Designing a minibinder against a Maribacter protein

The target is the carboxypeptidase-like regulatory domain-containing protein from Maribacter.

Target sequence, possibly a single domain of the protein: MINRNMKNFFAFCFFLFTAAAFSQNQGAIRGTVADKAMNNEPMLFANVQLKGADTSFQTNFHGNFEISELNPGIHTLVVSYAGYETQEIEVVVKSNEITEVYSEVSPMQINFDDVEGMDAVLKEDTLRK

Starting binder sequence: DDEEYIIKKLQRYIYFLIYLAALENGKLDEAEKALDQIEELANDNQEEKIKKYSEKLEALKKAQAQ

Computed backbone of the complex, before any changes:
Amino acid sequence: MINRNMKNFFAFCFFLFTAAAFSQNQGAIRGTVADKAMNNEPMLFANVQLKGADTSFQTNFHGNFEISELNPGIHTLVVSYAGYETQEIEVVVKSNEITEVYSEVSPMQINFDDVEGMDAVLKEDTLRK
Amino acid sequence: DDEEYIIKKLQRYIYFLIYLAALENGKLDEAEKALDQIEELANDNQEEKIKKYSEKLEALKKAQAQ
């Protein structure tokens, strides 16, 4: 039979260990979404969602967002905007830290940042007929 | 000051969506009109990008006219 004082001591120690772990467990992500189509102008009201979560966030008028109260570990952000290609970003969140993220989003139909690399293709199309 | 900046940014975004939709539907004249509005609202640091969009659109219009 375990001594009652020893049971209470172990339970108290376990509680202290558990409480400390939870109190030190959460981090945050802060980031910026930029519009590559407009020379990396901050993109307002872009949707930022944690992959596998039901909640989403939006960038503000300066293209910034913040997601708080995250467990440490790898989180995947899904950054989307109407008419633009969706970006997935893996972020390592650390306990009691704010991890900063920068995302660049491009239009779906034509990647205008690659236009110089695609100029030969477009020139070929214009010469055809 | 800040309000004018935000309004112009929203206007550029709206016209850019119109531009993309017009391109998707092959309505290059409508895409050109939208791009003209974007150019009017553009900041100095966006002129090179808009010029590239305009050149690409003009090439697409020439290809379509054939």

Nothing here is measured in a lab: all structures and effects are computed predictions.

The first mutant puts valine in place of Tyr53, in the third helix of the starting binder, which has no reliable pose from which to read contacts. Is predicted binding up, down or flat?

Result: Down. The mutant has no reliable pose either, so contacts cannot explain the drop.

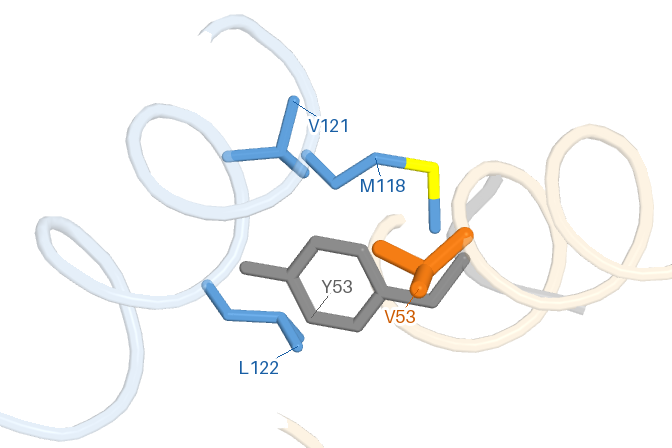
Valine in place of binder Tyr53, superimposed, with the old side chain gray, the new one orange, and target Met118, Val121 and Leu122 blue. The close-ups each come from a single predicted structure, whose polar contacts are dashed; the discussion ignores those that don't recur across predictions.

The partners of Phe16, in the binder's first helix, are likewise unknown. How does histidine in place of Phe16 change predicted affinity?

Result: It probably lowers it. The pose remains uncertain, leaving no structural explanation, and the starting design is still the running best.

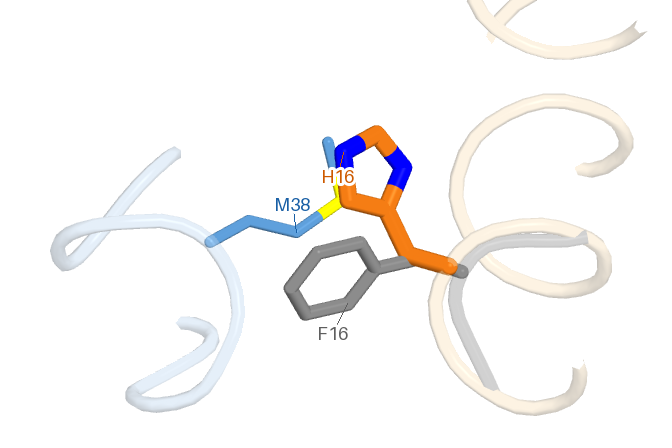
Histidine in place of binder Phe16, superimposed, with target Met38.

Lys49, in the binder's third helix, also has no assignable contacts. What is the expected effect of asparagine in place of Lys49?

Result: It is expected to enhance binding, and this mutant becomes the running best. A definite pose emerges, with Asn49 hydrogen bonding to the backbone of target Lys36 and Ala37 and resting against Ala37 and Asn39. A short, neutral polar group plausibly fits this loop better than a long, charged one.

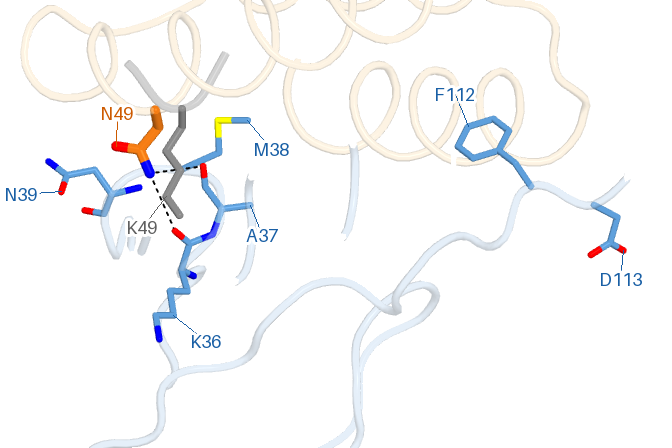
Asparagine in place of binder Lys49, with target Lys36, Ala37, Met38 and Asn39.

In the same helix, binder Gln46 lies against target Met38 and hydrogen bonds to its backbone and to Glu41. With glutamate in place of Gln46, is the design predicted to bind more tightly or more loosely than the running best?

Result: Far more loosely, with no dependable pose. Glutamate lacks the amide's hydrogen bond donor and probably repels target Glu41.

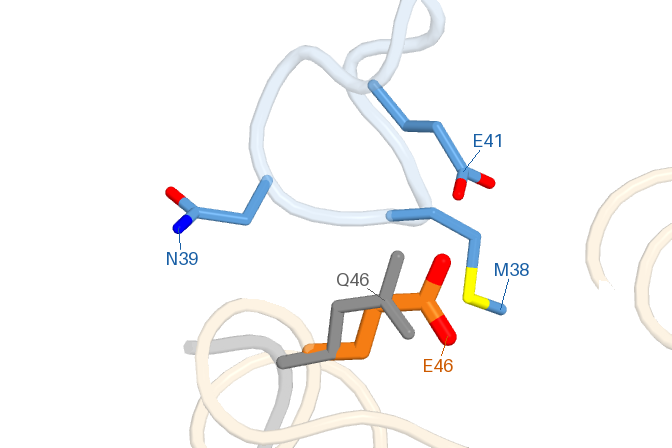
Glutamate in place of binder Gln46, superimposed, with target Met38, Asn39 and Glu41.

Binder Asn49 holds the backbone of target Lys36 and Ala37, while binder Leu60, farther along the third helix, touches target Phe112. Is leucine in place of Asn49, with isoleucine in place of Leu60, a gain or a loss?

Result: Seemingly a large loss in predicted binding, and the pose becomes uncertain. Leucine's side chain cannot make the hydrogen bonds of Asn49, a likely cause, though isoleucine may contribute.

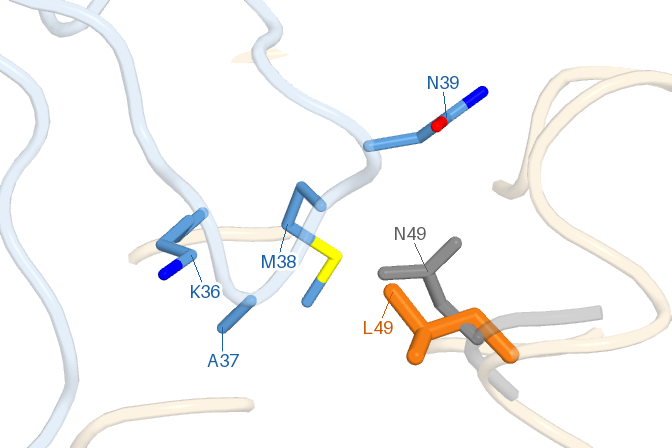
Leucine in place of binder Asn49, with target Lys36 through Asn39.

Ala63, near the end of the binder's third helix, has no consistent target contact. Does glycine in place of Ala63 make a weaker or stronger partner?

Result: Weaker, the prediction suggests, with no settled pose. No lost contact accounts for this, but flexible glycine may loosen the helix.

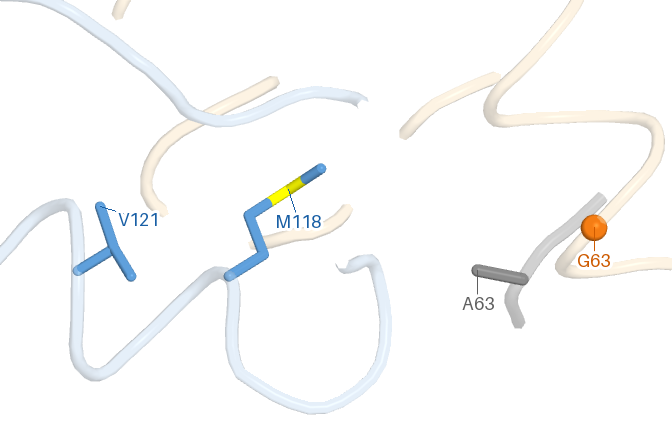
Glycine in place of binder Ala63, with target Met118 and Val121.

In the binder's first helix, Ile6 rests on target Phe61, and Leu17 grazes target Ala82 and Gly83. With phenylalanine in place of Ile6 and arginine in place of Leu17, is predicted binding up, down or flat?

Result: Far down, and the binder cannot be placed reliably. The ring may crowd target Phe61, or arginine's charge may suit the nonpolar surroundings poorly; the effects cannot be separated.

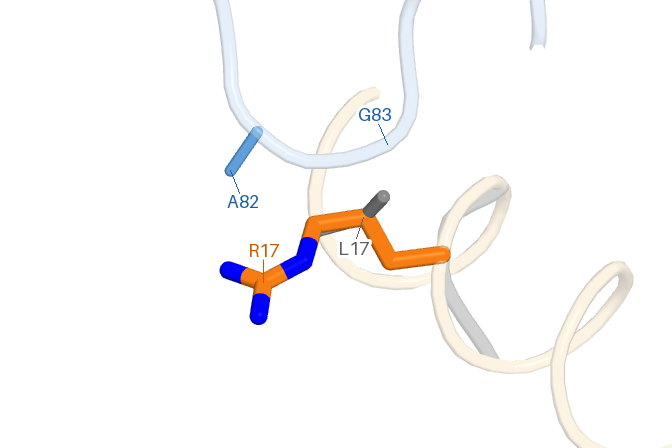
Arginine in place of binder Leu17, superimposed, with target Ala82 and Gly83.

Asn45, in the binder's third helix, hydrogen bonds through its own backbone to target Asn39. How does glutamine in place of Asn45 change modelled affinity?

Result: It probably lowers it, and the pose is unclear. Glutamine offers the same backbone, so that contact does not explain the decline.

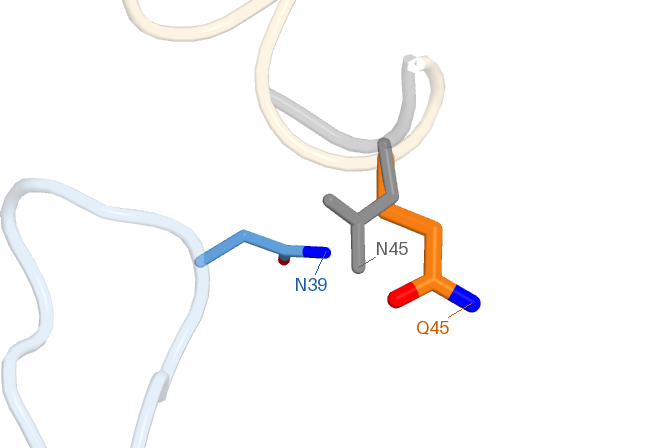
Glutamine in place of binder Asn45, with target Asn39.

Binder Leu60 sits against target Phe112. What is the expected effect of phenylalanine in place of Leu60?

Result: Binding is expected to improve, and Phe60 joins Asn49 in the running best. The ring reaches target Ile110 as well as Phe112, probably covering this hydrophobic patch more fully. Elsewhere, binder Leu10 now meets target Phe45, binder Asn49 meets target Met38, and binder Tyr53 hydrogen bonds to the backbone of target Ala37.

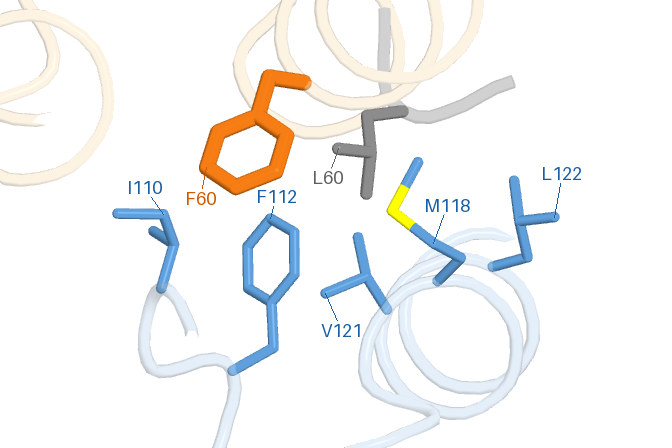
Phenylalanine in place of binder Leu60, with target Ile110, Phe112 and Met118.

Binder Ala63 now just brushes target Val121. With proline in place of Ala63, is predicted binding tighter or looser than that of the running best?

Result: Much looser, with no trustworthy pose. Proline, like glycine, is a poor fit within a helix and may disturb the stretch carrying binder Phe60.

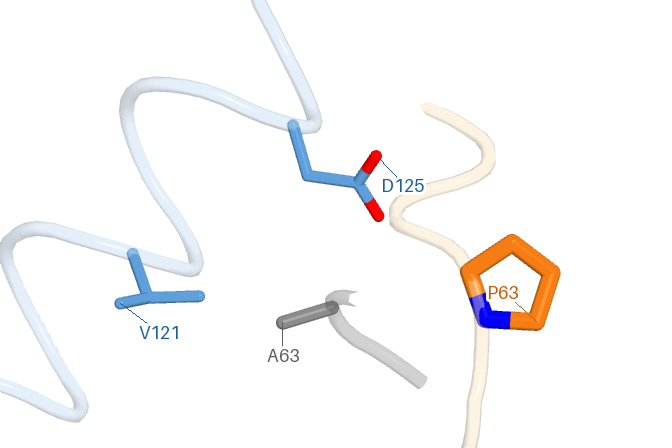
Proline in place of binder Ala63, superimposed, with target Val121 and Asp125.

Glu24, in the binder's first helix, contacts target Ile110, while Lys56, in its third, skims target Gln109 and Ile110. Is lysine in place of Glu24, with phenylalanine in place of Lys56, a gain or a loss?

Result: Seemingly a loss in computed binding. Phe56 settles against target Ile110 and Phe112, but Lys24 only grazes target Gln109, Ile110, Asp114 and Val115. Reduced packing at position 24 may outweigh the added ring, though either mutation could be responsible.

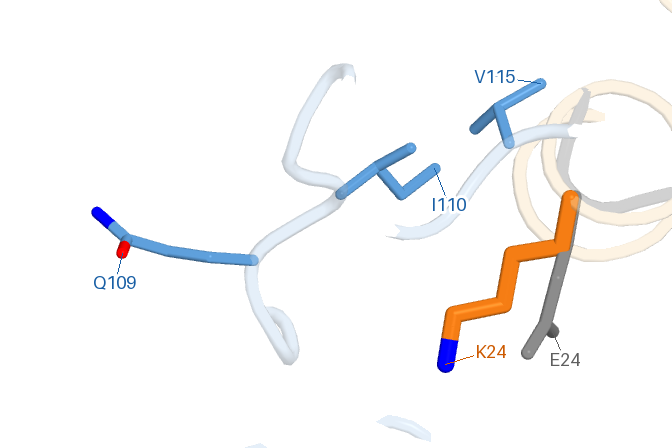
Lysine in place of binder Glu24, with target Gln109, Ile110 and Val115.

In the running best, Tyr53 leans on target Ala37 and hydrogen bonds to its backbone. In this setting, does valine in place of Tyr53 make a weaker or stronger partner?

Result: Much weaker, it appears from the prediction, with no clear pose. Valine probably falls short of the loop and has no hydroxyl to bond with it.

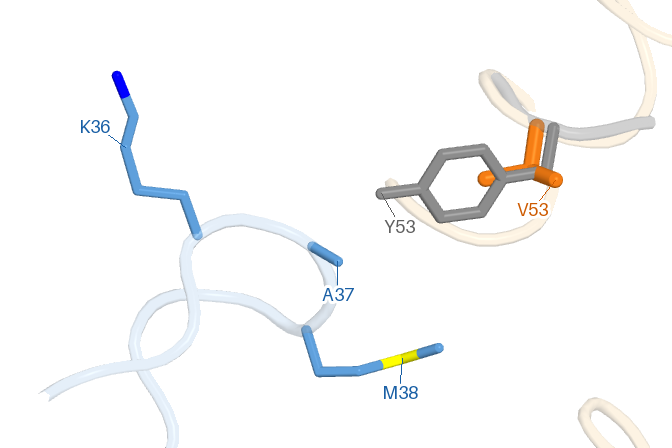
Valine in place of binder Tyr53, superimposed, with target Lys36, Ala37 and Met38.

Binder Leu10, in the first helix, touches target Phe45, and binder Gln46 touches target Met38 while hydrogen bonding to Glu41. With valine in place of Leu10 and aspartate in place of Gln46, is predicted binding up, down or flat?

Result: Sharply down, and the pose is unresolved. An acid near target Glu41 is again a suspect, but the shorter valine may also lose target Phe45.

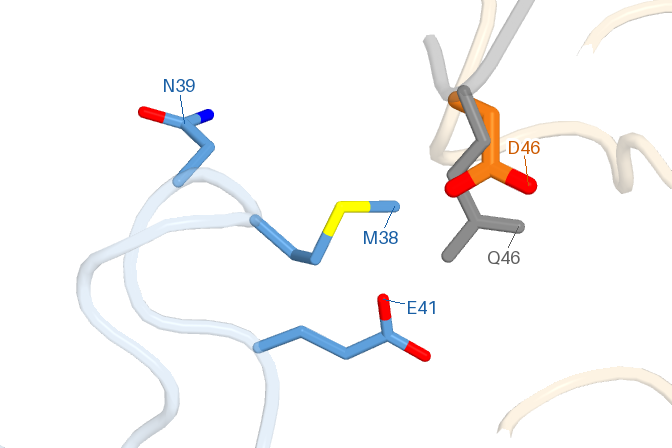
Aspartate in place of binder Gln46, with target Met38, Asn39 and Glu41.

The running best retains Gln46 against target Met38 and Glu41. How does arginine in place of Gln46 change predicted affinity?

Result: It probably lowers it greatly, leaving no reliable pose. Since a positive charge fares badly too, the site seems to need glutamine's size and neutral amide.

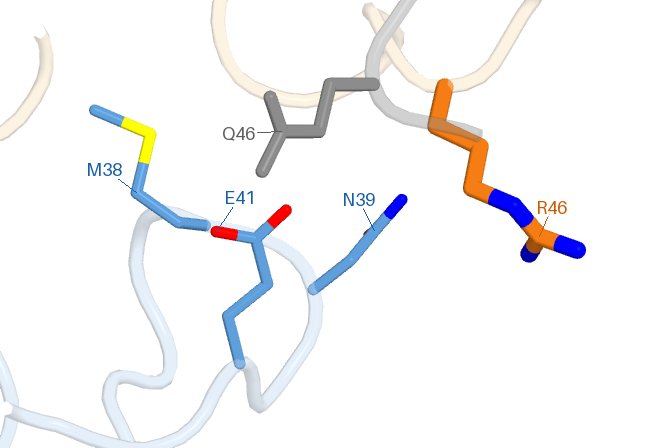
Arginine in place of binder Gln46, with target Met38, Asn39 and Glu41.

Arg12, in the binder's first helix, forms a salt bridge with target Glu41. Binder Asn49 hydrogen bonds to the backbone of target Ala37 and lies along Ala37, Met38 and Asn39. What is the expected effect of asparagine in place of Arg12 and serine in place of Asn49?

Result: Essentially none is expected, and neither mutation is kept. Asn12 has no lasting target contact, while Ser49 touches only target Ala37 but preserves the backbone bond. Binder Leu20, Asn43 and Asn45 gain contacts with target Gly83, Glu41 and Met38, respectively. Binder Lys9 loses target Glu41 and Pro42, and binder Tyr13 loses target Tyr84. These shifts may cancel out.

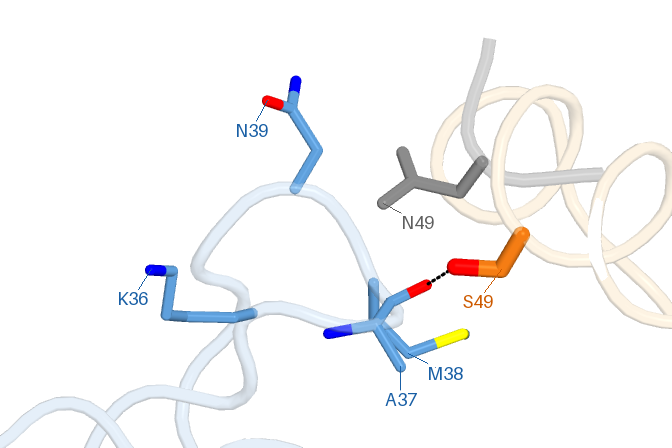
Serine in place of binder Asn49, with target Lys36 through Asn39.

Tyr13, in the binder's first helix, lies against target Tyr81 and Tyr84 and hydrogen bonds to the backbone of Ala82. With glutamine in place of Tyr13, is the design predicted to bind more tightly or more loosely?

Result: Far more tightly, and Gln13 enters the running best. It nestles against target Met43, Leu44 and Tyr81, hydrogen bonding to the Leu44 backbone and to Tyr81. Binder Leu17 now reaches target Tyr81 and Tyr84, although binder Lys9 loses its bond to target Pro42. The slimmer amide seems to link two target loops while making room for the leucine.

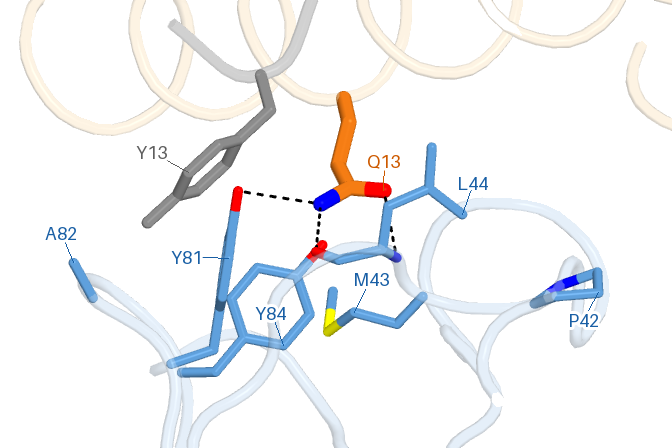
Glutamine in place of binder Tyr13, with target Met43, Leu44, Tyr81 and Tyr84.

With binder Leu17 resting on target Tyr81 and Tyr84, does tryptophan in place of Leu17 make a weaker or stronger partner?

Result: Weaker, as modelled. Trp17 contacts target Ala82 instead of the tyrosines, suggesting that it is too bulky for leucine's niche.

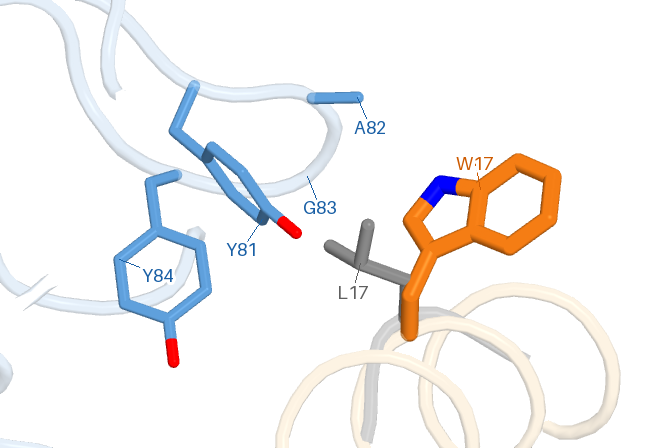
Tryptophan in place of binder Leu17, with target Tyr81 through Tyr84.

Lys9, in the binder's first helix, touches target Glu41 and Leu44, while Glu58, in its third, has no regular target partner. With asparagine in place of Lys9 and alanine in place of Glu58, is predicted binding up, down or flat?

Result: Up, and both mutations pass into the running best. Asn9 touches target Glu41 and hydrogen bonds to the backbone of Pro42, and binder Tyr5 gains a hydrogen bond to target Glu41. These bonds may explain the gain, but Ala58, though still without a steady contact, could help by stabilizing its helix.

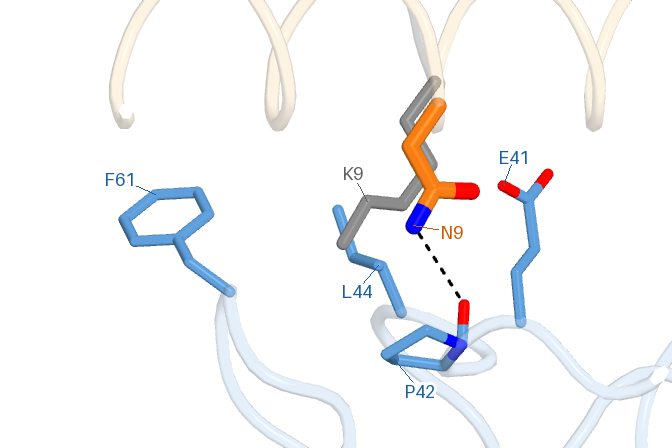
Asparagine in place of binder Lys9, with target Glu41, Pro42, Leu44 and Phe61.

Binder Ala63 now rests against target Phe112. How does lysine in place of Ala63 change predicted affinity?

Result: It probably leaves it about unchanged, so alanine stays. Lys63 also touches target Phe112 and, unlike glycine or proline, is likely to preserve the helix.

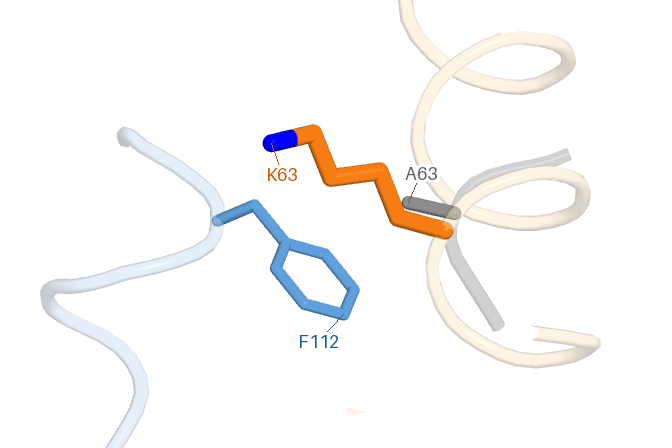
Lysine in place of binder Ala63, with target Phe112.

The best design overall carries Asn9, Gln13, Asn49, Ala58 and Phe60. It has a confidently modelled interface and is predicted to bind far better than the starting design.

Final binder sequence: DDEEYIIKNLQRQIYFLIYLAALENGKLDEAEKALDQIEELANDNQEENIKKYSEKLAAFKKAQAQ

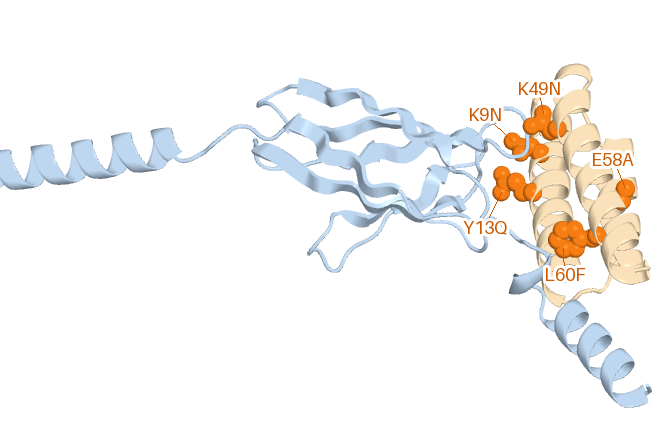
The whole final complex, with the target pale blue, the binder pale orange and side chains that differ from the start as orange spheres.

The predictions favor a binder that offers neutral hydrogen bonding groups to the target loop from Lys36 to Leu44, especially its backbone. On the binder, that means glutamine at 13 and 46, tyrosine at 53 and a short polar residue at 49, where asparagine is kept and serine appears tolerated in a paired mutant. Binder Asn9 fits the pattern, though it is tested only alongside Ala58, and binder Tyr5 and Arg12 engage target Glu41.

Around this polar center, the predictions favor hydrophobic side chains of suitable size: phenylalanine at binder position 60 for target Ile110 and Phe112, and leucine at 17 for target Tyr81 and Tyr84. In the final model, binder Ile6 and Leu10 cover target Phe61 and Phe45, binder Phe16 meets target Ala37, Met38, Tyr84 and Pro107, and binder Leu20 and Leu23 meet target Ile110.

On the binder, the predictions argue against either charge at 46, valine at 53, histidine at 16, glutamine at 45, bulky rings at 13 and 17, and glycine or proline at 63.